The target is a type II toxin-antitoxin system RelE/ParE family toxin from Atopobiaceae, possibly a single domain of the protein.

Target sequence: MELVWSPVAVDELNAGADCIESELASPMAARRLVDSVVEKAQLFADALGAGMALRTLNGVDTGYRYMLSGNWMVFLKRYNGRALVVRVLCAKSDYMKTLFGEASG

Starting minibinder sequence: MSKKERLKKLYEEEFSEFVKTLNPSERKFFEDLADVLFEAFLELLEEGKITFEDVKKVAQQFVKNFKEEVKKNR

Predicted structure:
Amino acid sequence: MELVWSPVAVDELNAGADCIESELASPMAARRLVDSVVEKAQLFADALGAGMALRTLNGVDTGYRYMLSGNWMVFLKRYNGRALVVRVLCAKSDYMKTLFGEASG
Amino acid sequence: MSKKERLKKLYEEEFSEFVKTLNPSERKFFEDLADVLFEAFLELLEEGKITFEDVKKVAQQFVKNFKEEVKKNR
């Protein structure tokens, strides 16, 4: 299906890539981040059931999915036959398993 | 008061004191995750699939779980 990016998600990916290039002086590392996130997002668009369901802690399905790309979280949902990348966030640790459904603390 | 305004008020009531205990990096991460959930909660509230009481319980547990993760990583 078609992959669409929210303006916020584009800004977040670009800011993440700029941060990596600035902090690590490595355009290669920045390119690998961008390529990895894009590849994950395309996998979501191409494969039904790709990604993990984002559930509230009381078990309600939000309709969102998330995927991990290294230290980065990619939040996605489907609408009208399109895949939308909603947000791209940098995680400092592996908080997702404790905060959402899969892991207890 | 609109559902969006009620949700904003609930977020302030449940999160405002907690975020003050976080360093800037932890606070940004918490607030970004809470923002993802905000839009999802608003949709579910408008569709009548959850109540504001449900949202309050989830927000309180989210704070509790986030506190635990912060302790593990400090």
């Amino acid at each position: 299906m078609e992959l669409v990016w929210s303006p916020v998600a584009v800004d977040e990916l670009n800011a993440g890539a700029d941060c990596i290039e600035s902090e690590l002086a490595s355009p290669m590392a920045a390119r690998r981040l961008v390529d990895s996130v894009v590849e994950k997002a395309q996998l979501f668009a191409d494969a039904l059931g790709a990604g993990m369901a984002l559930r509230t802690l009381n078990g309600v399905d939000t309709g969102y999915r998330y995927m991990l790309s290294g230290n980065w979280m990619v939040f996605l949902k489907r609408y009208n036959g399109r895949a939308l990348v909603v947000r791209v966030l940098c995680a400092k640790s592996d908080y997702m398993k404790t905060l959402f459904g899969e892991a207890s603390g | 008061m609109s559902k969006k305004e009620r949700l904003k008020k609930l977020y302030e009531e449940e999160f405002s004191e907690f975020v003050k205990t976080l360093n800037p990096s932890e606070r940004k991460f918490f607030e970004d995750l809470a923002d993802v959930l905000f839009e999802a909660f608003l949709e579910l509230l408008e569709e009548g699939k959850i109540t504001f009481e449900d949202v309050k319980k989830v927000a309180q547990q989210f704070v509790k779980n986030f506190k635990e993760e912060v302790k593990k990583n400090r």

All structures and binding outcomes here are computed predictions, and none has been measured experimentally.

## Mutant 1: V58S+E69V

V58S+E69V is predicted to stabilize the complex. In the binder's third helix, Val58 lies against target Thr56 and Asn58, whereas serine donates a hydrogen bond to the backbone of target Leu57. Val69 gives up the glutamate's hydrogen bond to target Thr98 but keeps contact with Tyr95 and Thr98 and reaches Leu99. A small hydroxyl plausibly suits the exposed loop backbone, and a nonpolar group the helical patch, though their contributions cannot be separated. This mutant becomes the parent sequence.

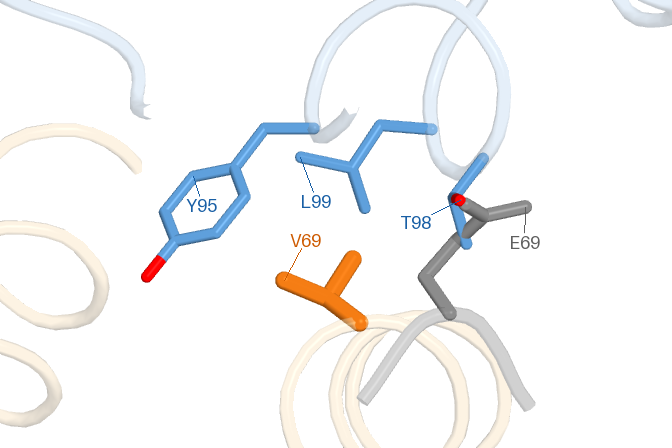
E69V beside target Tyr95, Thr98 and Leu99, with the old side chain gray, the new one orange and target residues blue. These views use one predicted model apiece and draw its polar contacts as dashes; the text goes by what most predictions agree on, which may be fewer bonds.

## Mutant 2: F29L+N65D

F29L+N65D ranks better than the parent sequence. In the binder's second helix, Phe29 spans target Met73, Cys90, Ala91 and Tyr95; leucine retains only Ala91 and Tyr95, while binder Leu33 takes up Met73. Binder Asn65 rests on target Leu99, which aspartate only grazes. The smaller residue at 29 may let the helix seat more comfortably, but the contacts offer no clear explanation. Both mutations are carried forward.

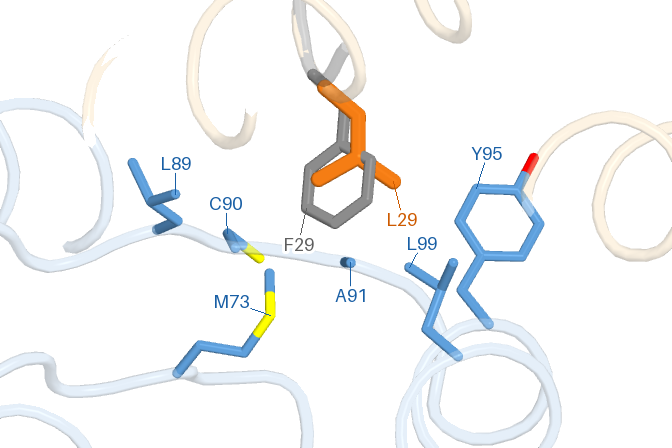
F29L among target Met73, Cys90, Ala91 and Tyr95.

## Mutant 3: L29F+L37D

With L29F+L37D, the design ranks far worse. No reliable binding geometry emerges. Phenylalanine was accommodated at binder position 29 earlier, so suspicion falls on Asp37, which replaces a leucine touching target Leu54. Burying a carboxylate against hydrocarbon costs hydration and offers little in return.

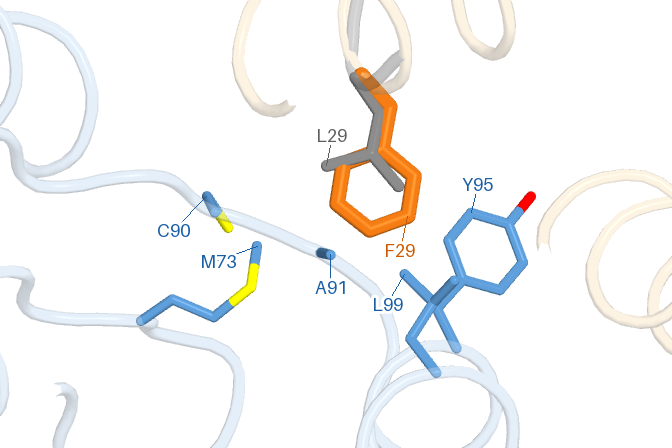
L29F overlaid on the parent pose, near target Met73, Ala91 and Tyr95.

## Mutant 4: A40I+F41K

A40I+F41K is predicted to destabilize the complex severely. The binder's placement becomes uncertain. In the parent, its Ala40 sits against target Thr62 and Tyr64, and its Phe41 covers target Thr56. Branched isoleucine may fit the alanine's site poorly, while lysine trades a flat ring for a flexible, charged chain.

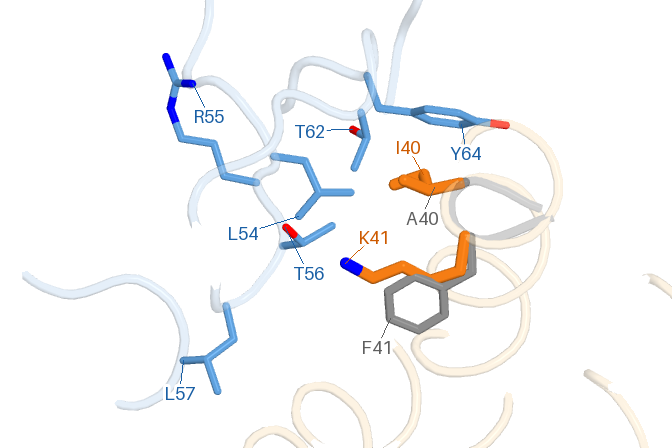
A40I+F41K overlaid on the parent pose, near target Thr56, Thr62 and Tyr64.

## Mutant 5: F41Q+E68S

F41Q+E68S ranks worse. Binder Gln41 does not maintain the ring's contact with target Thr56, and binder Ser68 loses a marginal one with target Thr98. Binder Asp54 and Ser58 also release target Asn58 and Leu57, suggesting that the ring helps secure this whole loop. A new salt bridge from binder Asp35 to target Arg87 does not compensate.

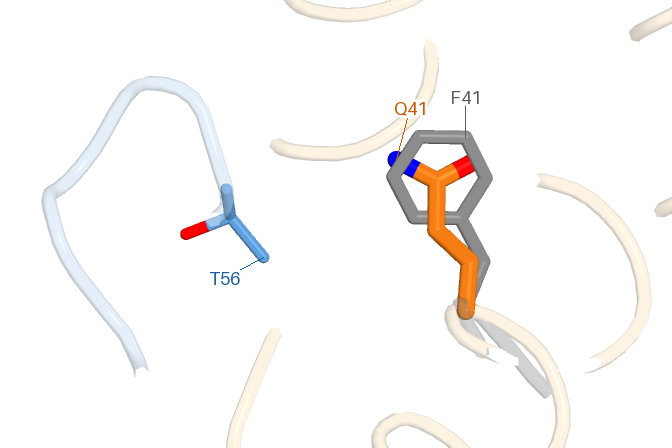
F41Q beside target Thr56.

## Mutant 6: L33Y+A40Y

L33Y+A40Y leaves the ranking essentially unchanged. The binder, however, docks differently. Its Leu33 had touched target Met73, Phe75 and Leu89; Tyr33 instead meets target Met52, Tyr66, Met67 and Leu68 and hydrogen-bonds to the Tyr66 backbone. Binder position 40 moves from target Thr62 and Tyr64 to Leu57 and Met96. The result therefore does not show that the original sites accept large rings, and the parent sequence is retained.

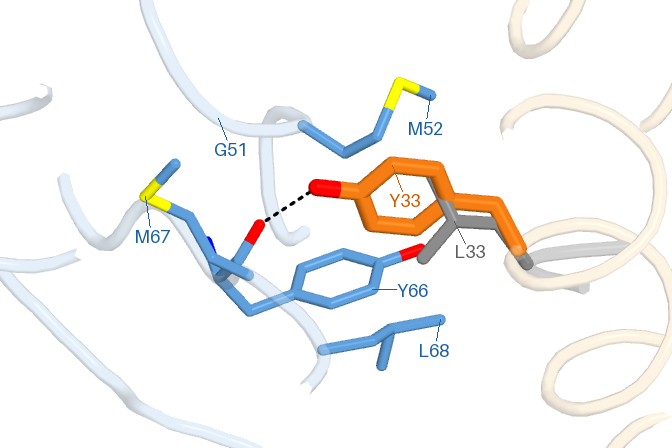
L33Y near target Met52, Tyr66, Met67 and Leu68, with the old binder overlaid on the new pose.

## Mutant 7: L29Y+D32W

A large destabilization is predicted for L29Y+D32W. Binder Tyr29 adds target Leu89 and Leu99 to the leucine's partners. Binder Trp32 hydrogen-bonds to target Glu12, where aspartate faced a like charge, and spreads over Phe75, Arg87, Val88 and Leu89. Yet the Asp32 salt bridge to target Arg87 is gone, although binder Asp35 forms one, and binder Leu33 loses target Leu89. The added bulk may displace better-fitting interactions.

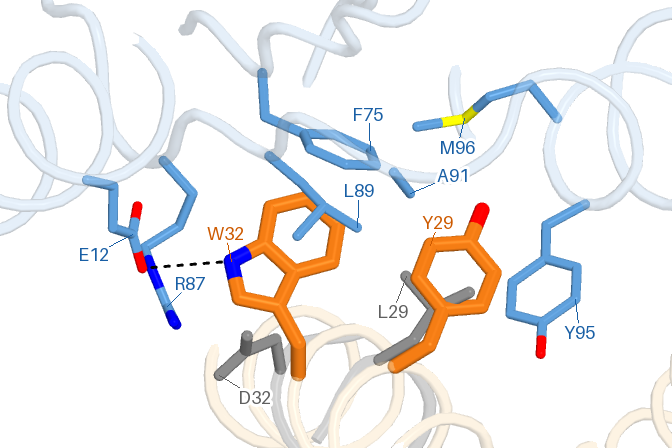
L29Y+D32W near target Glu12, Phe75, Arg87, Leu89 and Tyr95.

## Mutant 8: F41T+D54K

F41T+D54K ranks much worse than the parent sequence. Binder Thr41 no longer holds target Thr56. Binder Lys54 still touches target Asn58 but lacks the aspartate's hydrogen bond, and binder Ile50 leaves target Val60. These losses all fall along one target loop, which probably explains the decline.

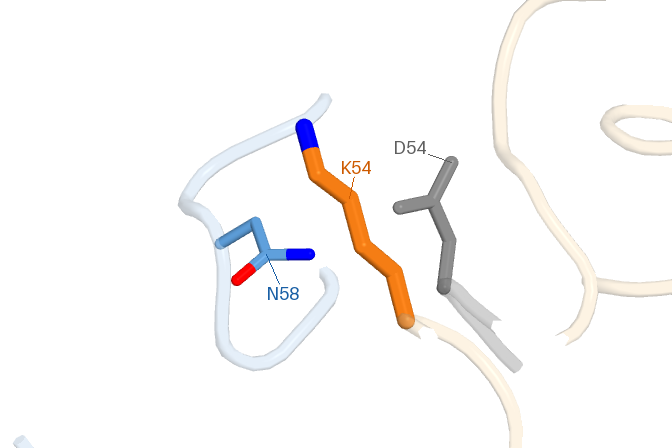
D54K beside target Asn58.

## Mutant 9: D32S+V36A

The D32S+V36A mutant ranks far worse. It has no dependable docking mode. In the parent, binder Asp32 pairs with target Arg87, and binder Val36 nestles among target Tyr64, Phe75 and Arg87. Trimming both probably removes charge pairing and nonpolar burial from the center of the interface together.

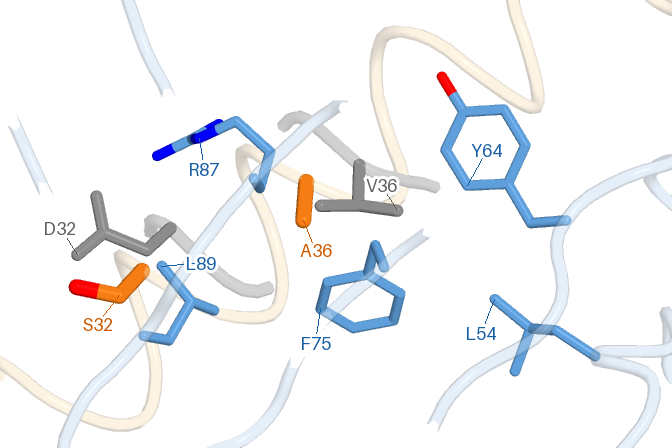
D32S+V36A near target Tyr64, Phe75, Arg87 and Leu89.

## Mutant 10: A40D+E68F

A40D+E68F strongly destabilizes the predicted complex. The binder's position is left unresolved. Its Glu68 only brushes target Thr98, so the likelier cause is Asp40, which would force a charge into the alanine's close contact with target Thr62 and Tyr64.

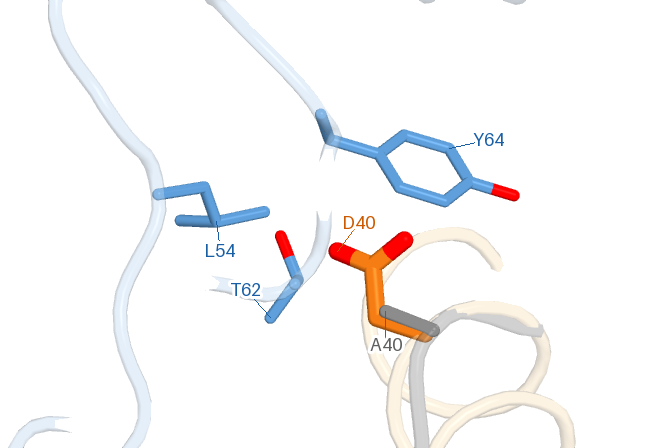
A40D overlaid on the parent pose, near target Leu54, Thr62 and Tyr64.

## Mutant 11: D35L+F41H

For D35L+F41H, the ranking is far worse. Binder Leu35, like the aspartate, only skims target Arg87. Binder His41 makes scant contact with target Thr56, and binder Ser58 loses its hydrogen bond to target Leu57. A smaller, more polar ring appears to be a poor substitute for phenylalanine, although the lost charge at 35 may also contribute.

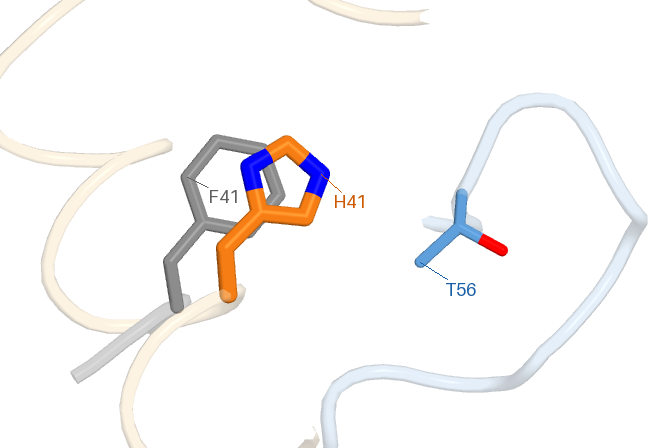
F41H beside target Thr56.

## Mutant 12: D35G+N73E

D35G+N73E has no appreciable effect on predicted stability. Glycine removes binder Asp35's faint contact with target Arg87. Binder Glu73 keeps the asparagine's contact with target Tyr95 but brings a like charge near target Asp94, and binder Glu43 gains contact with target Tyr64. Both mutated positions seem peripheral, or their effects cancel. Neither mutation is kept.

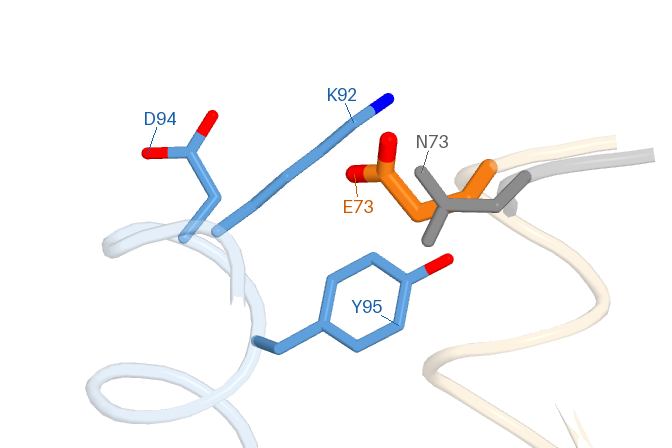
N73E near target Lys92, Asp94 and Tyr95.

## Mutant 13: K49E+S58P

K49E+S58P is predicted to be strongly destabilizing. No trustworthy arrangement of the two proteins results. Lys49, in a binder loop, hardly reaches target Val60, whereas binder Ser58 hydrogen-bonds to the target Leu57 backbone. Proline cannot donate that bond and tends to distort helices, making it the more probable cause.

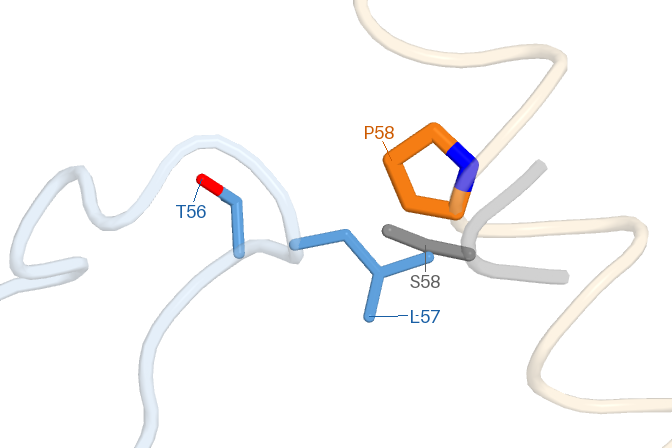
S58P beside target Thr56 and Leu57.

## Mutant 14: Y11F+F41Y

Y11F+F41Y ranks better. Position 11, in the binder's first helix, makes no persistent target contact with either ring. Binder Tyr41 preserves the contact with target Thr56 that glutamine, threonine and histidine weakened or lost, consistent with a preference for a six-membered aromatic ring. Binder Asp35 gains a salt bridge to target Arg87, but this also appeared in poorer mutants, so the contacts do not fully explain the gain. This mutant is the new parent sequence.

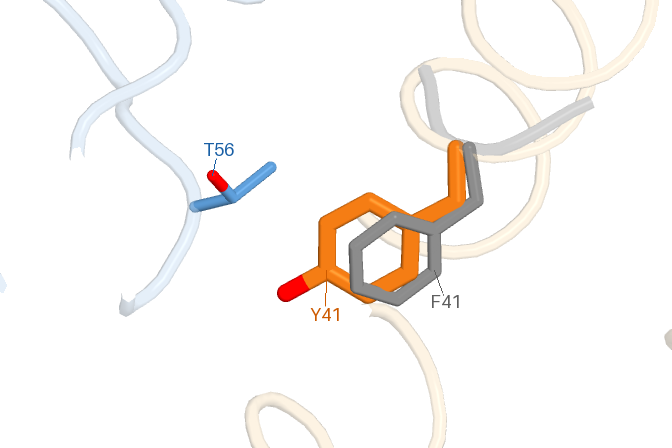
F41Y beside target Thr56.

## Mutant 15: V69W+N73I

The design ranks much worse with V69W+N73I. Its binding mode cannot be assigned with confidence. In the parent, binder Val69 fits against target Tyr95, Thr98 and Leu99, with binder Asn73 also on Tyr95. Tryptophan may be too large for this patch, though a role for isoleucine cannot be excluded.

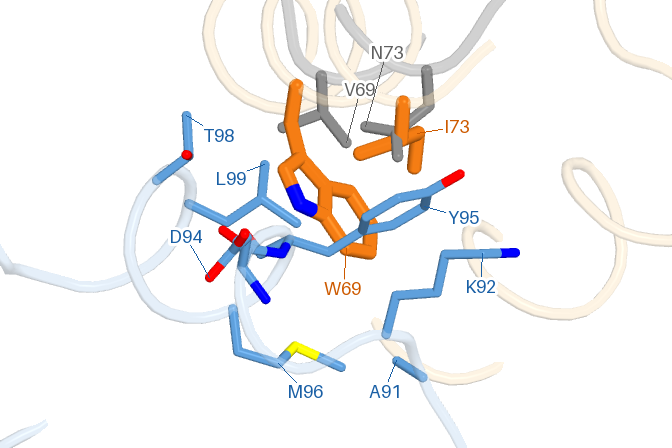
V69W+N73I overlaid on the parent pose, near target Asp94, Tyr95, Thr98 and Leu99.

## Mutant 16: Q61M+F66L

Q61M+F66L is predicted to destabilize the complex. Both binder positions keep their partners, Met61 touching target Leu57 and Leu66 touching target Leu99, while binder Asp54 loses target Asn58. Leucine may fill its space less completely than phenylalanine, but the contacts change too little to settle the cause.

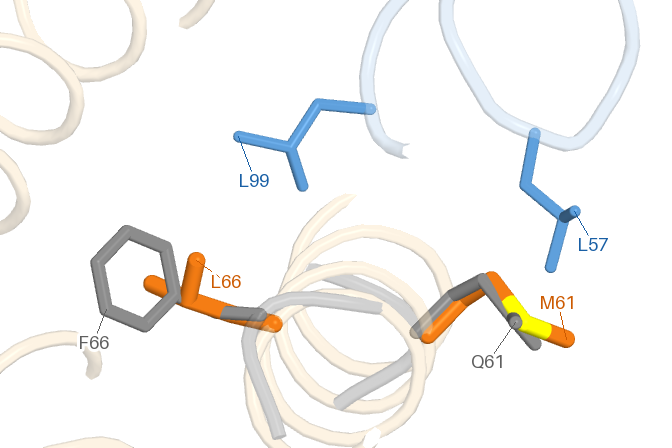
Q61M+F66L beside target Leu57 and Leu99.

## Mutant 17: A40G+I50R

A40G+I50R ranks far below the parent sequence. The binder finds no well-defined position. Glycine removes the binder's methyl group from target Thr62 and Tyr64 and favors helix formation less than alanine. Arginine places a charge where binder Ile50 covered target Thr56 and Val60. Either loss of nonpolar contact could be responsible.

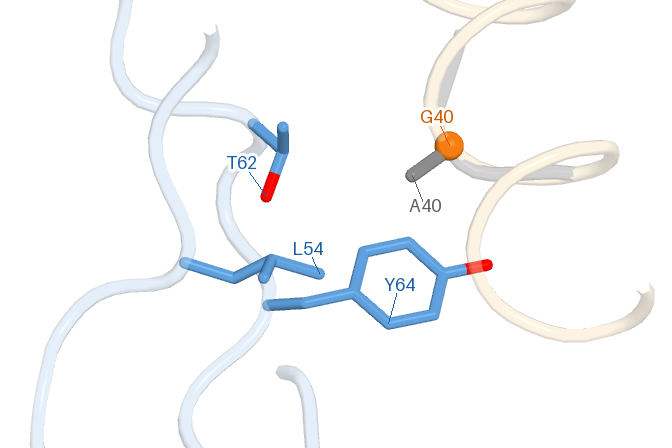
A40G overlaid on the parent pose, near target Leu54, Thr62 and Tyr64.

## Mutant 18: L29P+A40L

Predicted stability falls sharply with L29P+A40L. The modelled docking is unreliable. Proline may disturb the binder's second helix where Leu29 meets target Ala91 and Tyr95, and binder Leu40 probably crowds target Thr62 and Tyr64. Every replacement of Ala40 has accompanied a large decline or a different pose, though always alongside another mutation.

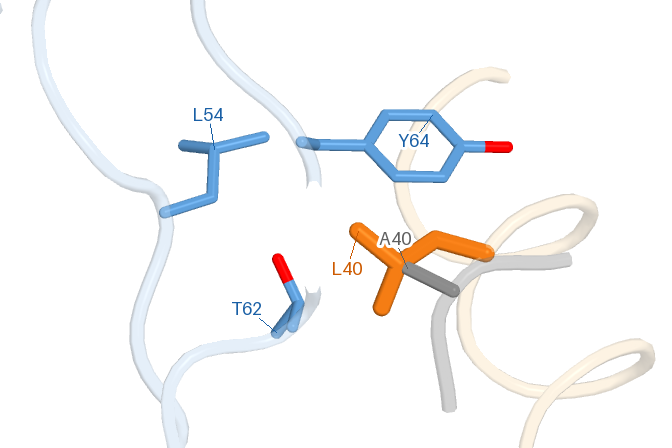
A40L near target Leu54, Thr62 and Tyr64.

## Mutant 19: K49Y+S58Q

K49Y+S58Q ranks far worse. Binder Tyr49 remains as marginal to target Val60 as the lysine. Binder Gln58 keeps the hydrogen bond to the target Leu57 backbone and also leans on Thr56 and Leu57. Meanwhile, binder Tyr41 and Ile50 lose target Thr56, and binder Glu43 loses its hydrogen bond to target Tyr64. The longer side chain seems to preserve its own interaction at its neighbors' expense.

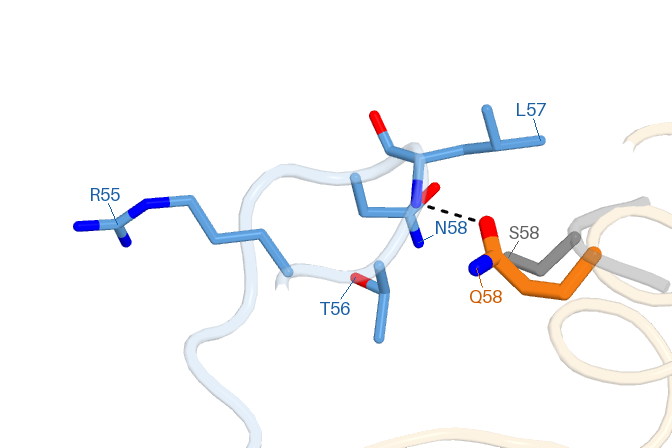
S58Q near target Thr56, Leu57 and Asn58.

## The final design

The best design is mutant 14, which carries Y11F+F29L+F41Y+V58S+N65D+E69V. It ranks far better than the starting design, and its interface is predicted with confidence.

Final sequence: MSKKERLKKLFEEEFSEFVKTLNPSERKLFEDLADVLFEAYLELLEEGKITFEDVKKSAQQFVKDFKEVVKKNR

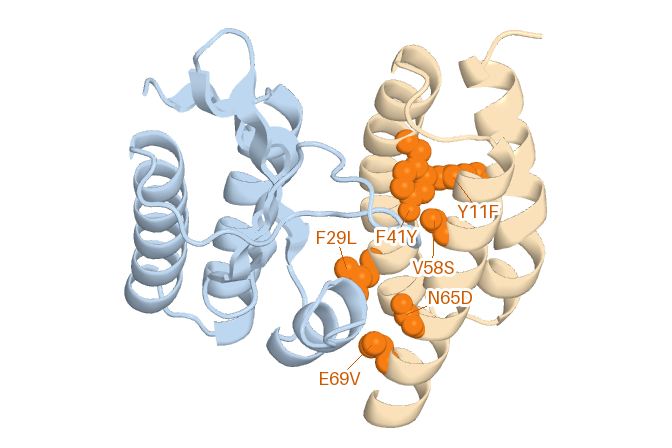
The final complex, with the target pale blue, the binder pale orange and side chains that differ from the start as orange spheres.

## What the target wants from a binder

Because mutations come in pairs, individual preferences remain inferences. Along the binder's second helix, the predictions favor compact nonpolar residues: Leu29 against target Ala91 and Tyr95, Leu33 and Val36 around target Phe75, Leu37 on target Leu54, and alanine at 40 against target Thr62 and Tyr64. Acidic groups border this strip, with binder Asp32 and the seemingly dispensable Asp35 pairing with target Arg87, and binder Glu43 with target Lys77.

At the target loop from Thr56 to Val60, the predictions favor tyrosine or phenylalanine at binder position 41, nonpolar Ile50, and short hydrogen-bonding side chains at 54 and 58. The target helix bearing Tyr95, Thr98 and Leu99 is best matched by binder Phe66 and a modest nonpolar residue such as Val69.

The predictions disfavor charges at binder positions 37, 40 and 50, resizing Ala40, losing the six-membered ring at 41, trimming 32 and 36 together, and proline in the contacting helices. Extra bulk at 32, 58 or 69 also accompanies large predicted losses, even where it adds contacts.